# Tuning a nanobody against a phage tail tape measure protein

The target was a phage tail tape measure protein from Hyphomicrobiales, possibly a single domain of it: MAFSFDINGTVNALVSAIQKQAKQGWTTISTLVAQQAKMMAQQAAWIAESSVAGALKNDAVLQHLFVDQLADSVRNLAADIAALTILTIEKVWNAAVNVLWTAINKVLSSASMGILALPAL

The starting binder was this nanobody: QVQLQESGGGLVQPGGSLRLSCAASGFTFSNATIGWVRQAPGEGREWVSAIDGVGGVTYYADSVKGRFTIARDNVKNTLYLLMDSLKSDDTAVYYCARLGPGSLLSVESVDYWGQGTQVTVSS

Predicted starting complex, target first:
Amino acid sequence: MAFSFDINGTVNALVSAIQKQAKQGWTTISTLVAQQAKMMAQQAAWIAESSVAGALKNDAVLQHLFVDQLADSVRNLAADIAALTILTIEKVWNAAVNVLWTAINKVLSSASMGILALPAL
Amino acid sequence: QVQLQESGGGLVQPGGSLRLSCAASGFTFSNATIGWVRQAPGEGREWVSAIDGVGGVTYYADSVKGRFTIARDNVKNTLYLLMDSLKSDDTAVYYCARLGPGSLLSVESVDYWGQGTQVTVSS
């Protein structure tokens, strides 16, 4: 069995991490978060798996492009949530990036492909 | 200012053990991807091990897997490398290194280097 990304586990971890920050404001953002968590987990899965055994293997420029695209998706989500709640962009960013990069790095590390550093907000 | 200060190097016999430490200051240690790069005499620098700033995911070069252990203490802002079953091939200067934000692990992507600590494995 090749290295594989746990999409469902990542979706659940994303939802949980943002919900924990939102507390009483969760109901306002719950649908947005659920939909975006699925999209982001799929993006992260593709990055991780393609870096190990696909289009991104040995193509650091293309990998960086898709990693930046995922970071931008997180920035957009954080801005949307901050507009709807009392959460700051920084709190949402930290919660989501921690989950997503940990999930990617578990795959990369298991395949001896290295580690991605957290992006700057 | 960012500072990385290594210690714990020295002379050891083959099969022996050493513990390296890296005291970090001037940045948010808990967010950083940080690790150890070594340079053997006459050779280029190579990553030995790294640990991410969140989930604690570790990376090890194939040449050190099972023998070296990386650890971080976010309270003391200190990175460690525990080296067991040392071989003469492990002789090198070991640098504490911080990986630039958003970068895949590479020597070119290191944004801050320590001064290095010498490890010599010789009988």

The site ran from a target helix bearing Asn98, Thr102, Asn105, Lys106 and Ser109 into a largely hydrophobic loop, Ser112 to Ala120. The nanobody's CDR2 lay against the helix and the start of the loop, while CDR3 formed backbone-to-backbone hydrogen bonds with target Ile115, Ala117 and Leu118. Numbering is sequential along each chain and follows no antibody scheme.

All structures and binding changes were computed, and none was measured. Each mutant was compared with the parent sequence, meaning the best design up to that point, and replaced it only if predicted to bind better.

## 1. V54F+L99W

V54F+L99W was predicted to bind far worse. In the parent sequence, CDR2 Val54 rested against target Asn98 and Leu118, and CDR3 Leu99 against target Ala117. The mutant could not be placed reliably. The aromatic rings may have been too bulky, but their effects could not be separated.

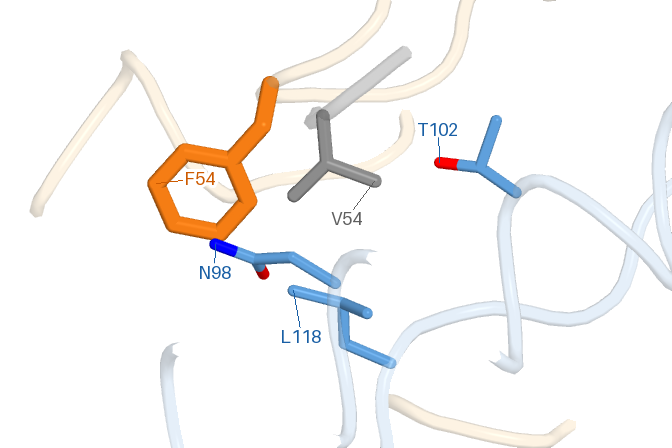
V54F laid onto the parent pose near target Asn98, Thr102 and Leu118, with the old side chain gray, the new one orange and target residues blue. Dashes in these pictures mark polar contacts in a single prediction; only those that persist from model to model count as bonds in the text.

## 2. G100P+S103G

Computed binding fell sharply with G100P+S103G in CDR3. Binder Gly100 had only grazed target Ala117, while Ser103 had hydrogen-bonded to it through the backbone. No dependable complex emerged. Proline restricts a backbone and glycine loosens it, so either could have altered the loop's shape.

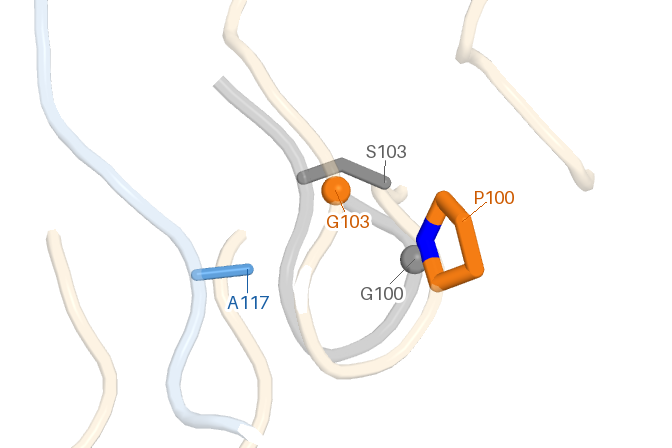
S103G and G100P beside target Ala117.

## 3. V54I+G102E+S103R+L105V

V54I+G102E+S103R+L105V was expected to hurt binding severely. Besides CDR2 Val54, it replaced the CDR3 residues Gly102, Ser103 and Leu105, whose backbones had paired with the target loop. That pairing may have been disturbed, but without a trustworthy pose no single substitution could be blamed.

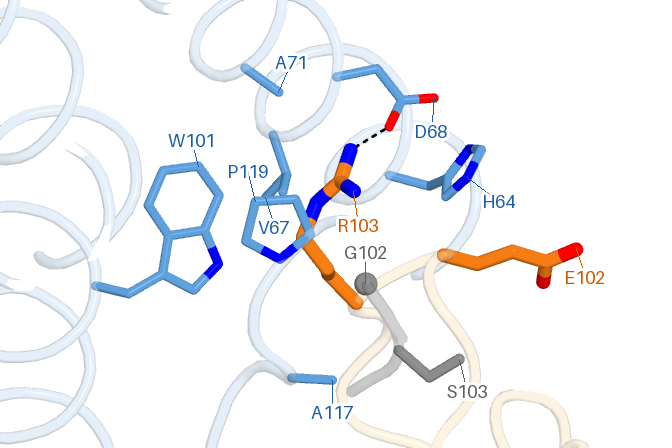
S103R and G102E with target residues including His64, Asp68, Ala117 and Pro119.

## 4. D52M

D52M in CDR2 was predicted to improve binding. Binder Asp52 had scarcely reached target Thr102, Asn105 and Ile115, whereas methionine settled against target Trp101, Thr102, Asn105 and Leu118. Binder Val57 also gained contact with target Thr102 and Ile115, and binder Leu105 with the same isoleucine.

Burying a carboxylate is costly because it must shed water, so a flexible, nonpolar chain probably suited this partly hydrophobic patch better. The mutant became the parent sequence.

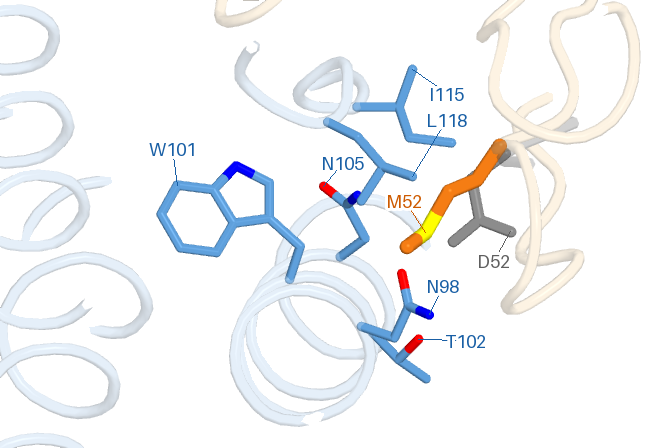
D52M among target Asn98, Trp101, Thr102, Asn105, Ile115 and Leu118.

## 5. V57Y+L104M

With V57Y+L104M, computed binding went down steeply. CDR2 Val57 had contacted target Thr102, Asn105, Lys106 and Ile115. Tyrosine gave up the threonine and isoleucine but hydrogen-bonded to target Ser109 and the Asn105 backbone. In CDR3, Met104 kept leucine's contact with target Leu116 and added Gln63 and Leu108.

Binder Thr33 and Pro101 gained contacts too. However, binder Met52 lost target Asn105, and binder Thr58 and Asp62 lost their hydrogen bonds to target Ser109 and Ser112, respectively. Disruption around CDR2 may have outweighed the gains.

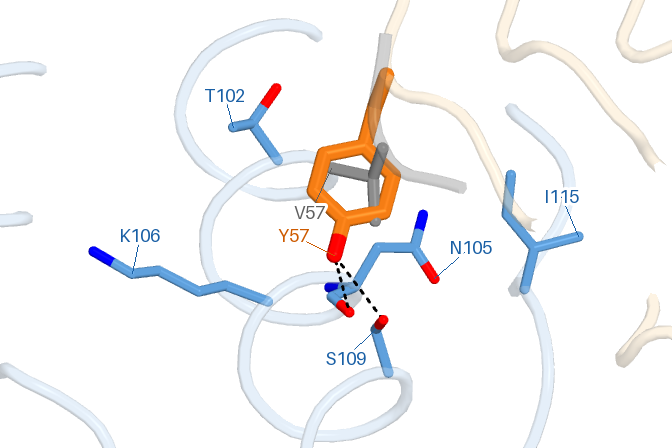
V57Y near target Thr102, Asn105, Lys106, Ser109 and Ile115.

## 6. Y59H

Y59H in CDR2 was predicted to impair binding. Both rings lay against target Ser112 and Gly114, so the contacts did not explain the difference. The smaller, more polar histidine may have covered this stretch of loop less effectively.

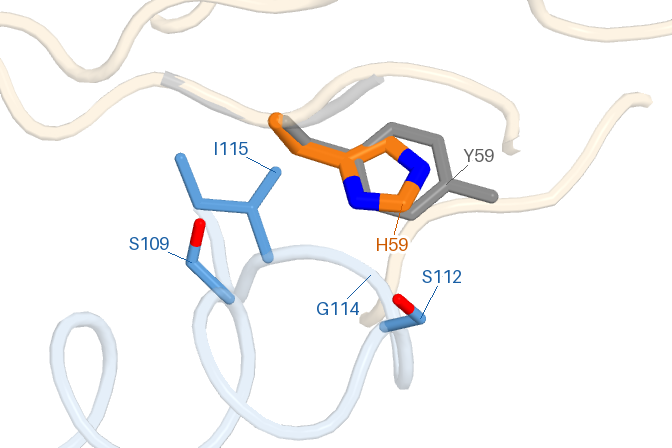
Y59H beside target Ser109, Ser112, Gly114 and Ile115.

## 7. V54P+L99I+L104G+L105M

The mutant V54P+L99I+L104G+L105M was predicted to bind much worse. Binder Val54 in CDR2 had met target Asn98, and the CDR3 leucines had lined target Gly114 to Ala117. No reliable pose was found. Proline could have bent CDR2, and glycine removed a hydrophobic side chain, but the cause remained unresolved.

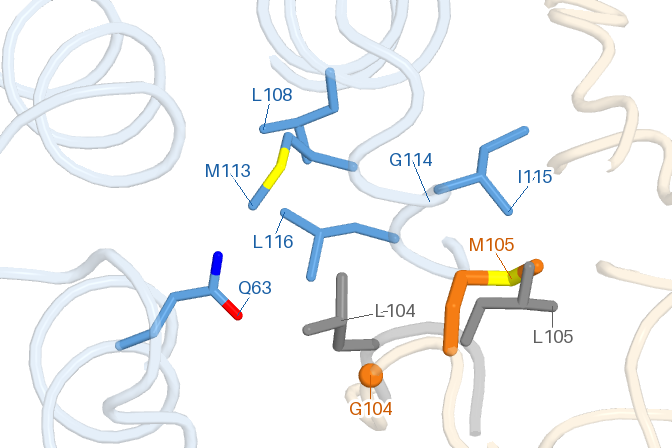
L104G and L105M overlaid on the parent pose, with target Gln63, Leu108 and Met113 to Leu116.

## 8. A50Y+V54L

A large drop in computed binding followed A50Y+V54L in CDR2. Binder Ala50 had sat just within reach of target Ile115, and Val54 against target Asn98. Both substitutions added bulk, so crowding was plausible, although the mutant's placement was too uncertain to show it.

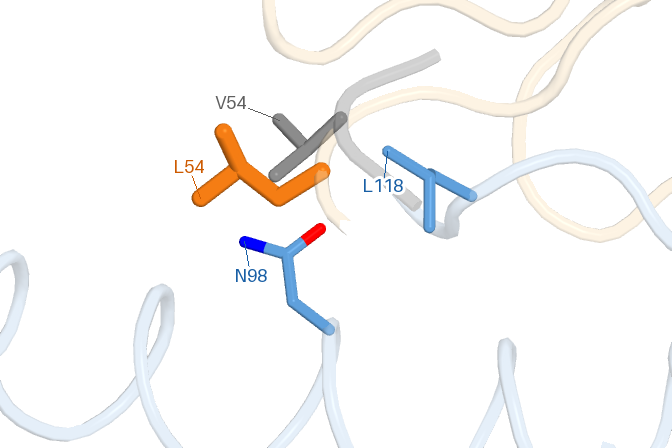
V54L with target Asn98 and Leu118.

## 9. Y59S

Y59S was expected to hurt binding. The CDR2 tyrosine had leaned on target Ser112 and Gly114, while serine only brushed target Ser109, Gly114 and Ile115. Together with Y59H, this suggested that the position benefited from a broad aromatic surface, which can lie close to the exposed backbone at a target glycine.

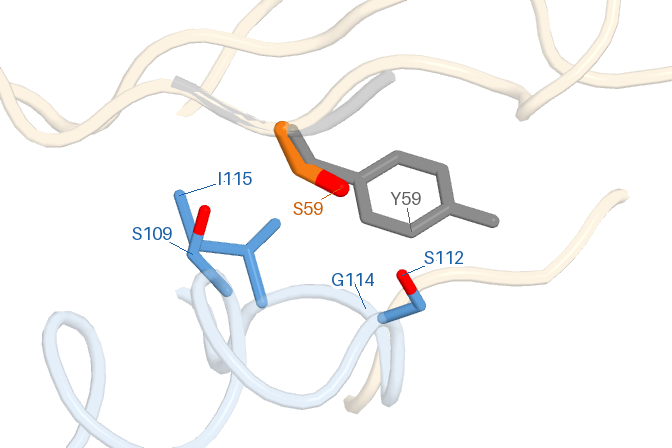
Y59S near target Ser109, Ser112, Gly114 and Ile115.

## 10. T33I+S103N+L104S+L105F

T33I+S103N+L104S+L105F was predicted to impair binding greatly. CDR1 Thr33 had contacted target Ala117, and CDR3 residues 103 to 105 had run along target Gly114 to Ala117. The mutant yielded no convincing complex. A polar serine facing target Leu116 or a bulky ring at binder position 105 might have contributed, but neither was tested alone.

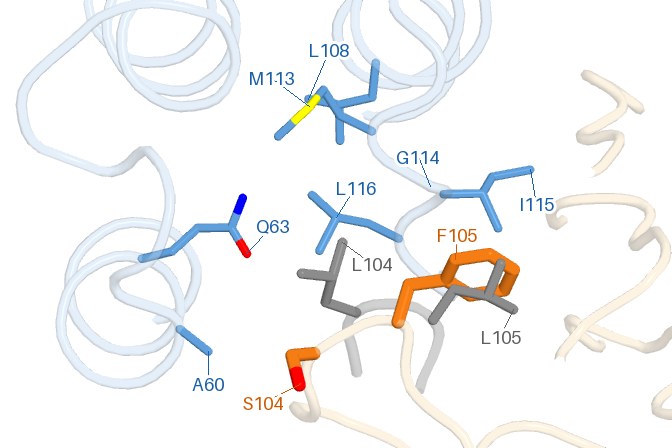
L104S and L105F superimposed on the parent pose, with target residues including Leu108 and Met113 to Leu116.

## 11. S103R

S103R in CDR3 left computed binding about the same. Arginine kept serine's backbone hydrogen bond with target Ala117. That bond needs no side-chain atoms, which probably explained the tolerance for a long, charged replacement. The parent sequence retained serine.

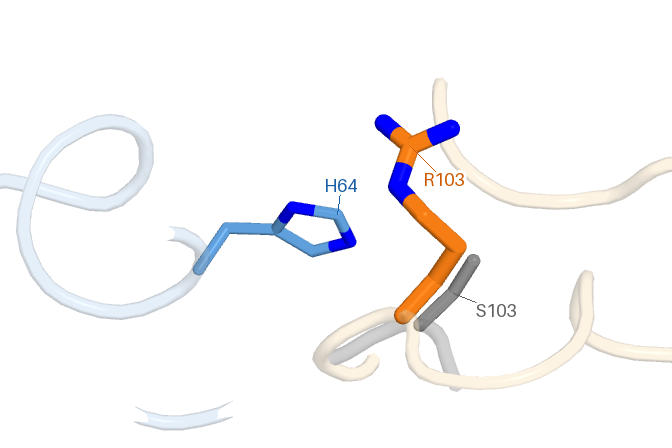
S103R beside target His64.

## 12. M52F+L99A

M52F+L99A was predicted to bind far worse. CDR2 Met52 had nestled among target Trp101, Thr102, Asn105 and Leu118, and CDR3 Leu99 had covered target Ala117. The new pose could not be trusted. A rigid ring may have fitted poorly where methionine could bend, or alanine may have left a gap.

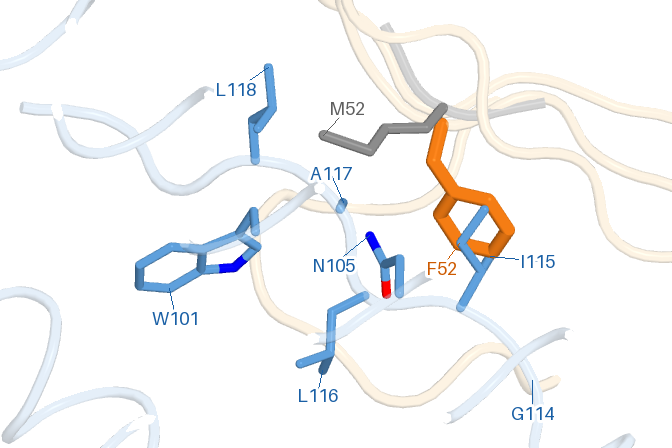
M52F laid onto the parent pose, with target Trp101, Asn105 and Gly114 to Leu118.

## 13. N31Y+T58S+S103R+L104M

Computed binding went up with N31Y+T58S+S103R+L104M. In CDR1, Asn31 had grazed target Leu118, and Tyr31 likewise only skimmed target Asn94 and Leu118. CDR2 Ser58 and CDR3 Arg103 preserved the backbone hydrogen bonds to target Ser109 and Ala117, respectively. Binder Met104 extended beyond leucine's contact with target Leu116 to Gln63, Leu108, Met113 and Gly114.

Methionine's reach across this mostly nonpolar surface was a plausible contributor, though no mutant isolated it. Its presence here also made V57Y the likelier problem in mutant 5. All four substitutions entered the parent sequence.

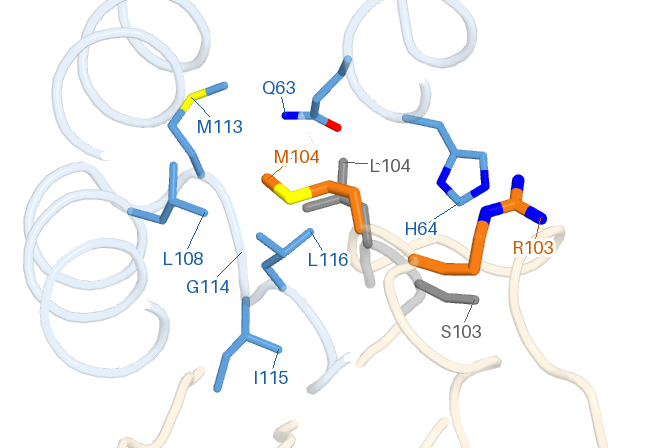
L104M and S103R with target Gln63, His64, Leu108 and Met113 to Leu116.

## 14. S58T+G100K

S58T+G100K was expected to make little difference. Restoring threonine in CDR2 kept the backbone hydrogen bond to target Ser109, and CDR3 Lys100, like glycine, hardly engaged target Ala117. Neither side chain appeared to do much at the interface, and the parent sequence stood.

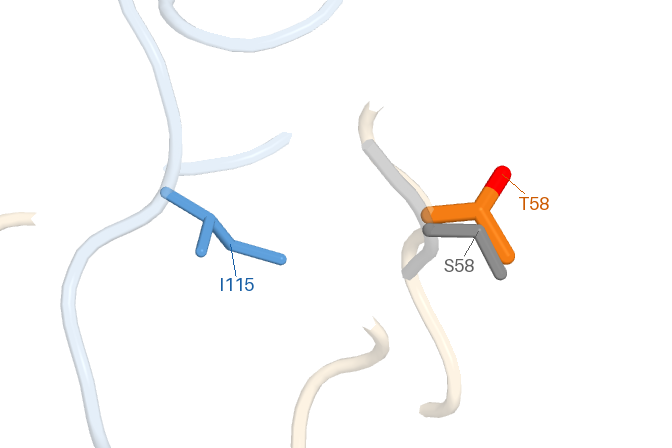
S58T with target Ile115.

## 15. S58G+P101I

Predicted binding was essentially unchanged by S58G+P101I. CDR2 Gly58 lost the backbone hydrogen bond to target Ser109, while CDR3 Ile101 kept proline's contacts with target Pro119 and Ala120.

Binder Tyr31 gained contact with target Leu118 and hydrogen bonds to target Trp93 and the Pro119 backbone. Meanwhile, binder Gly102 lost its bond to target Ala117, and binder Met104 lost target Met113. Gains and losses may have cancelled, and neither substitution was kept.

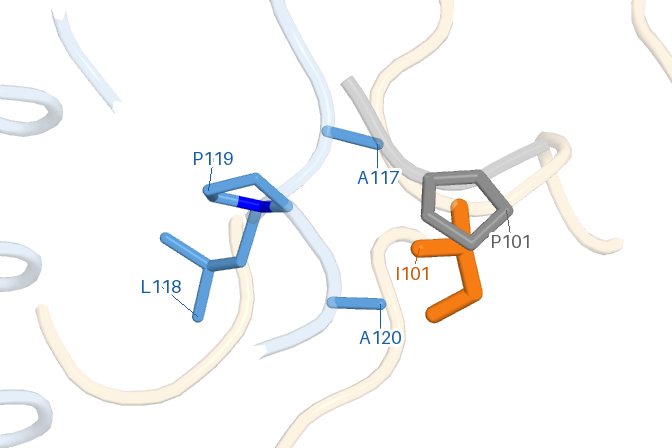
P101I alongside target Ala117 to Ala120.

## 16. G102Y

G102Y in CDR3 was predicted to impair binding severely. Glycine had made backbone hydrogen bonds with target Ala117 and Leu118. Tyrosine kept only the latter, although it contacted target His64 and Pro119 and hydrogen-bonded to target Arg75 and the Ala120 backbone. Binder Met104 also lost target Met113 and Gly114. Glycine probably allowed a close fit between the loops, and the new side-chain contacts could not make up for disturbing it.

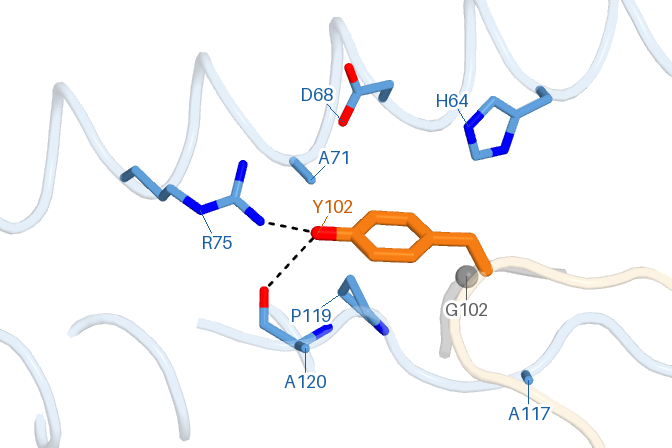
G102Y with target residues including His64, Arg75, Ala117, Pro119 and Ala120.

## 17. M52F+G53Y+Y59G+M104V

Computed binding fell heavily with M52F+G53Y+Y59G+M104V. In CDR2, Met52 had bridged the target's helix and loop, Gly53 had brushed target Leu118, and Tyr59 had covered target Ser112 and Gly114. CDR3 Met104 had spread across the patch around target Leu108 and Leu116. With no credible pose, crowding from the new rings could not be distinguished from lost packing at the shortened side chains.

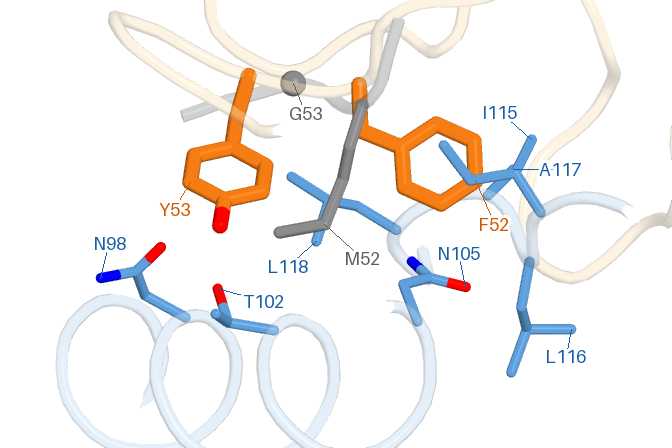
M52F and G53Y overlaid on the parent pose, with target Asn98, Thr102, Asn105 and Ile115 to Leu118.

## 18. G100K+P101L

G100K+P101L in CDR3 was predicted to bind better, and both substitutions were kept. Binder Lys100 stayed on the fringe of target Ala117, and Leu101 contacted target Pro119 and Ala120 as proline had. Binder Tyr31 gained the same contacts with target Trp93, Leu118 and Pro119 as in mutant 15, this time without the losses.

Replacing binder Pro101 with an aliphatic residue may have helped Tyr31 settle in both cases. G100K had shown no benefit alongside S58T, which pointed toward P101L, but leucine was never tested alone.

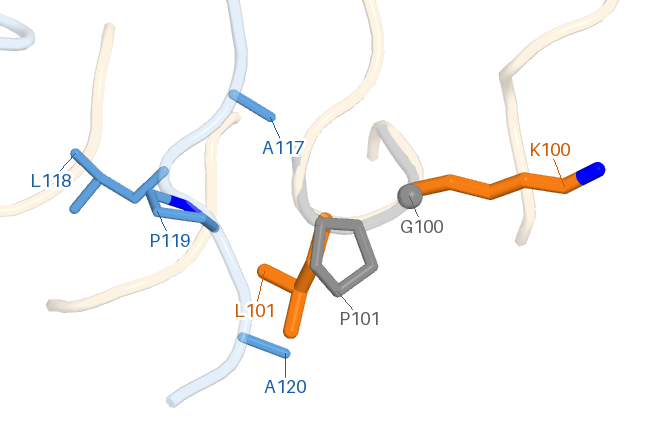
P101L and G100K alongside target Ala117 to Ala120.

## What this target wants from a binder

The best design overall was mutant 18, which carried N31Y+D52M+T58S+G100K+P101L+S103R+L104M relative to the start. It was predicted to bind far better than the starting nanobody, with a confidently modelled interface.

Its sequence was: QVQLQESGGGLVQPGGSLRLSCAASGFTFSYATIGWVRQAPGEGREWVSAIMGVGGVSYYADSVKGRFTIARDNVKNTLYLLMDSLKSDDTAVYYCARLKLGRMLSVESVDYWGQGTQVTVSS

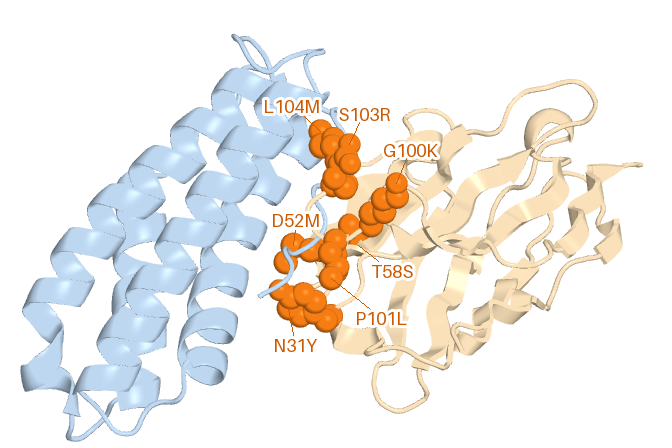
The whole final complex, with the target pale blue, the binder pale orange and side chains that differ from the start as orange spheres.

In CDR2, the predictions favored a flexible, nonpolar methionine at position 52, between target Trp101 and Leu118, and this was the only gain traced to a single substitution. They preferred tyrosine at binder position 59 to smaller polar residues. Compact valines remained at binder positions 54 and 57, although replacements were tried only in combinations.

In CDR3, the predictions favored intact backbone pairing with target Ile115, Ala117 and Leu118. Binder position 102 did best as glycine, whereas 103 accepted serine or arginine. Hydrophobic binder residues Leu99, Leu101, Met104 and Leu105 lined the target loop, and CDR1 Tyr31 added hydrogen bonds to target Trp93 and Pro119.

The predictions argued against a bulky ring at binder position 102, a return to aspartate at 52, and trimming Tyr59. Less certainly, they disfavored new aromatic rings in CDR2 and short side chains at binder position 104. Extra contacts were not expected to help when they cost existing backbone hydrogen bonds.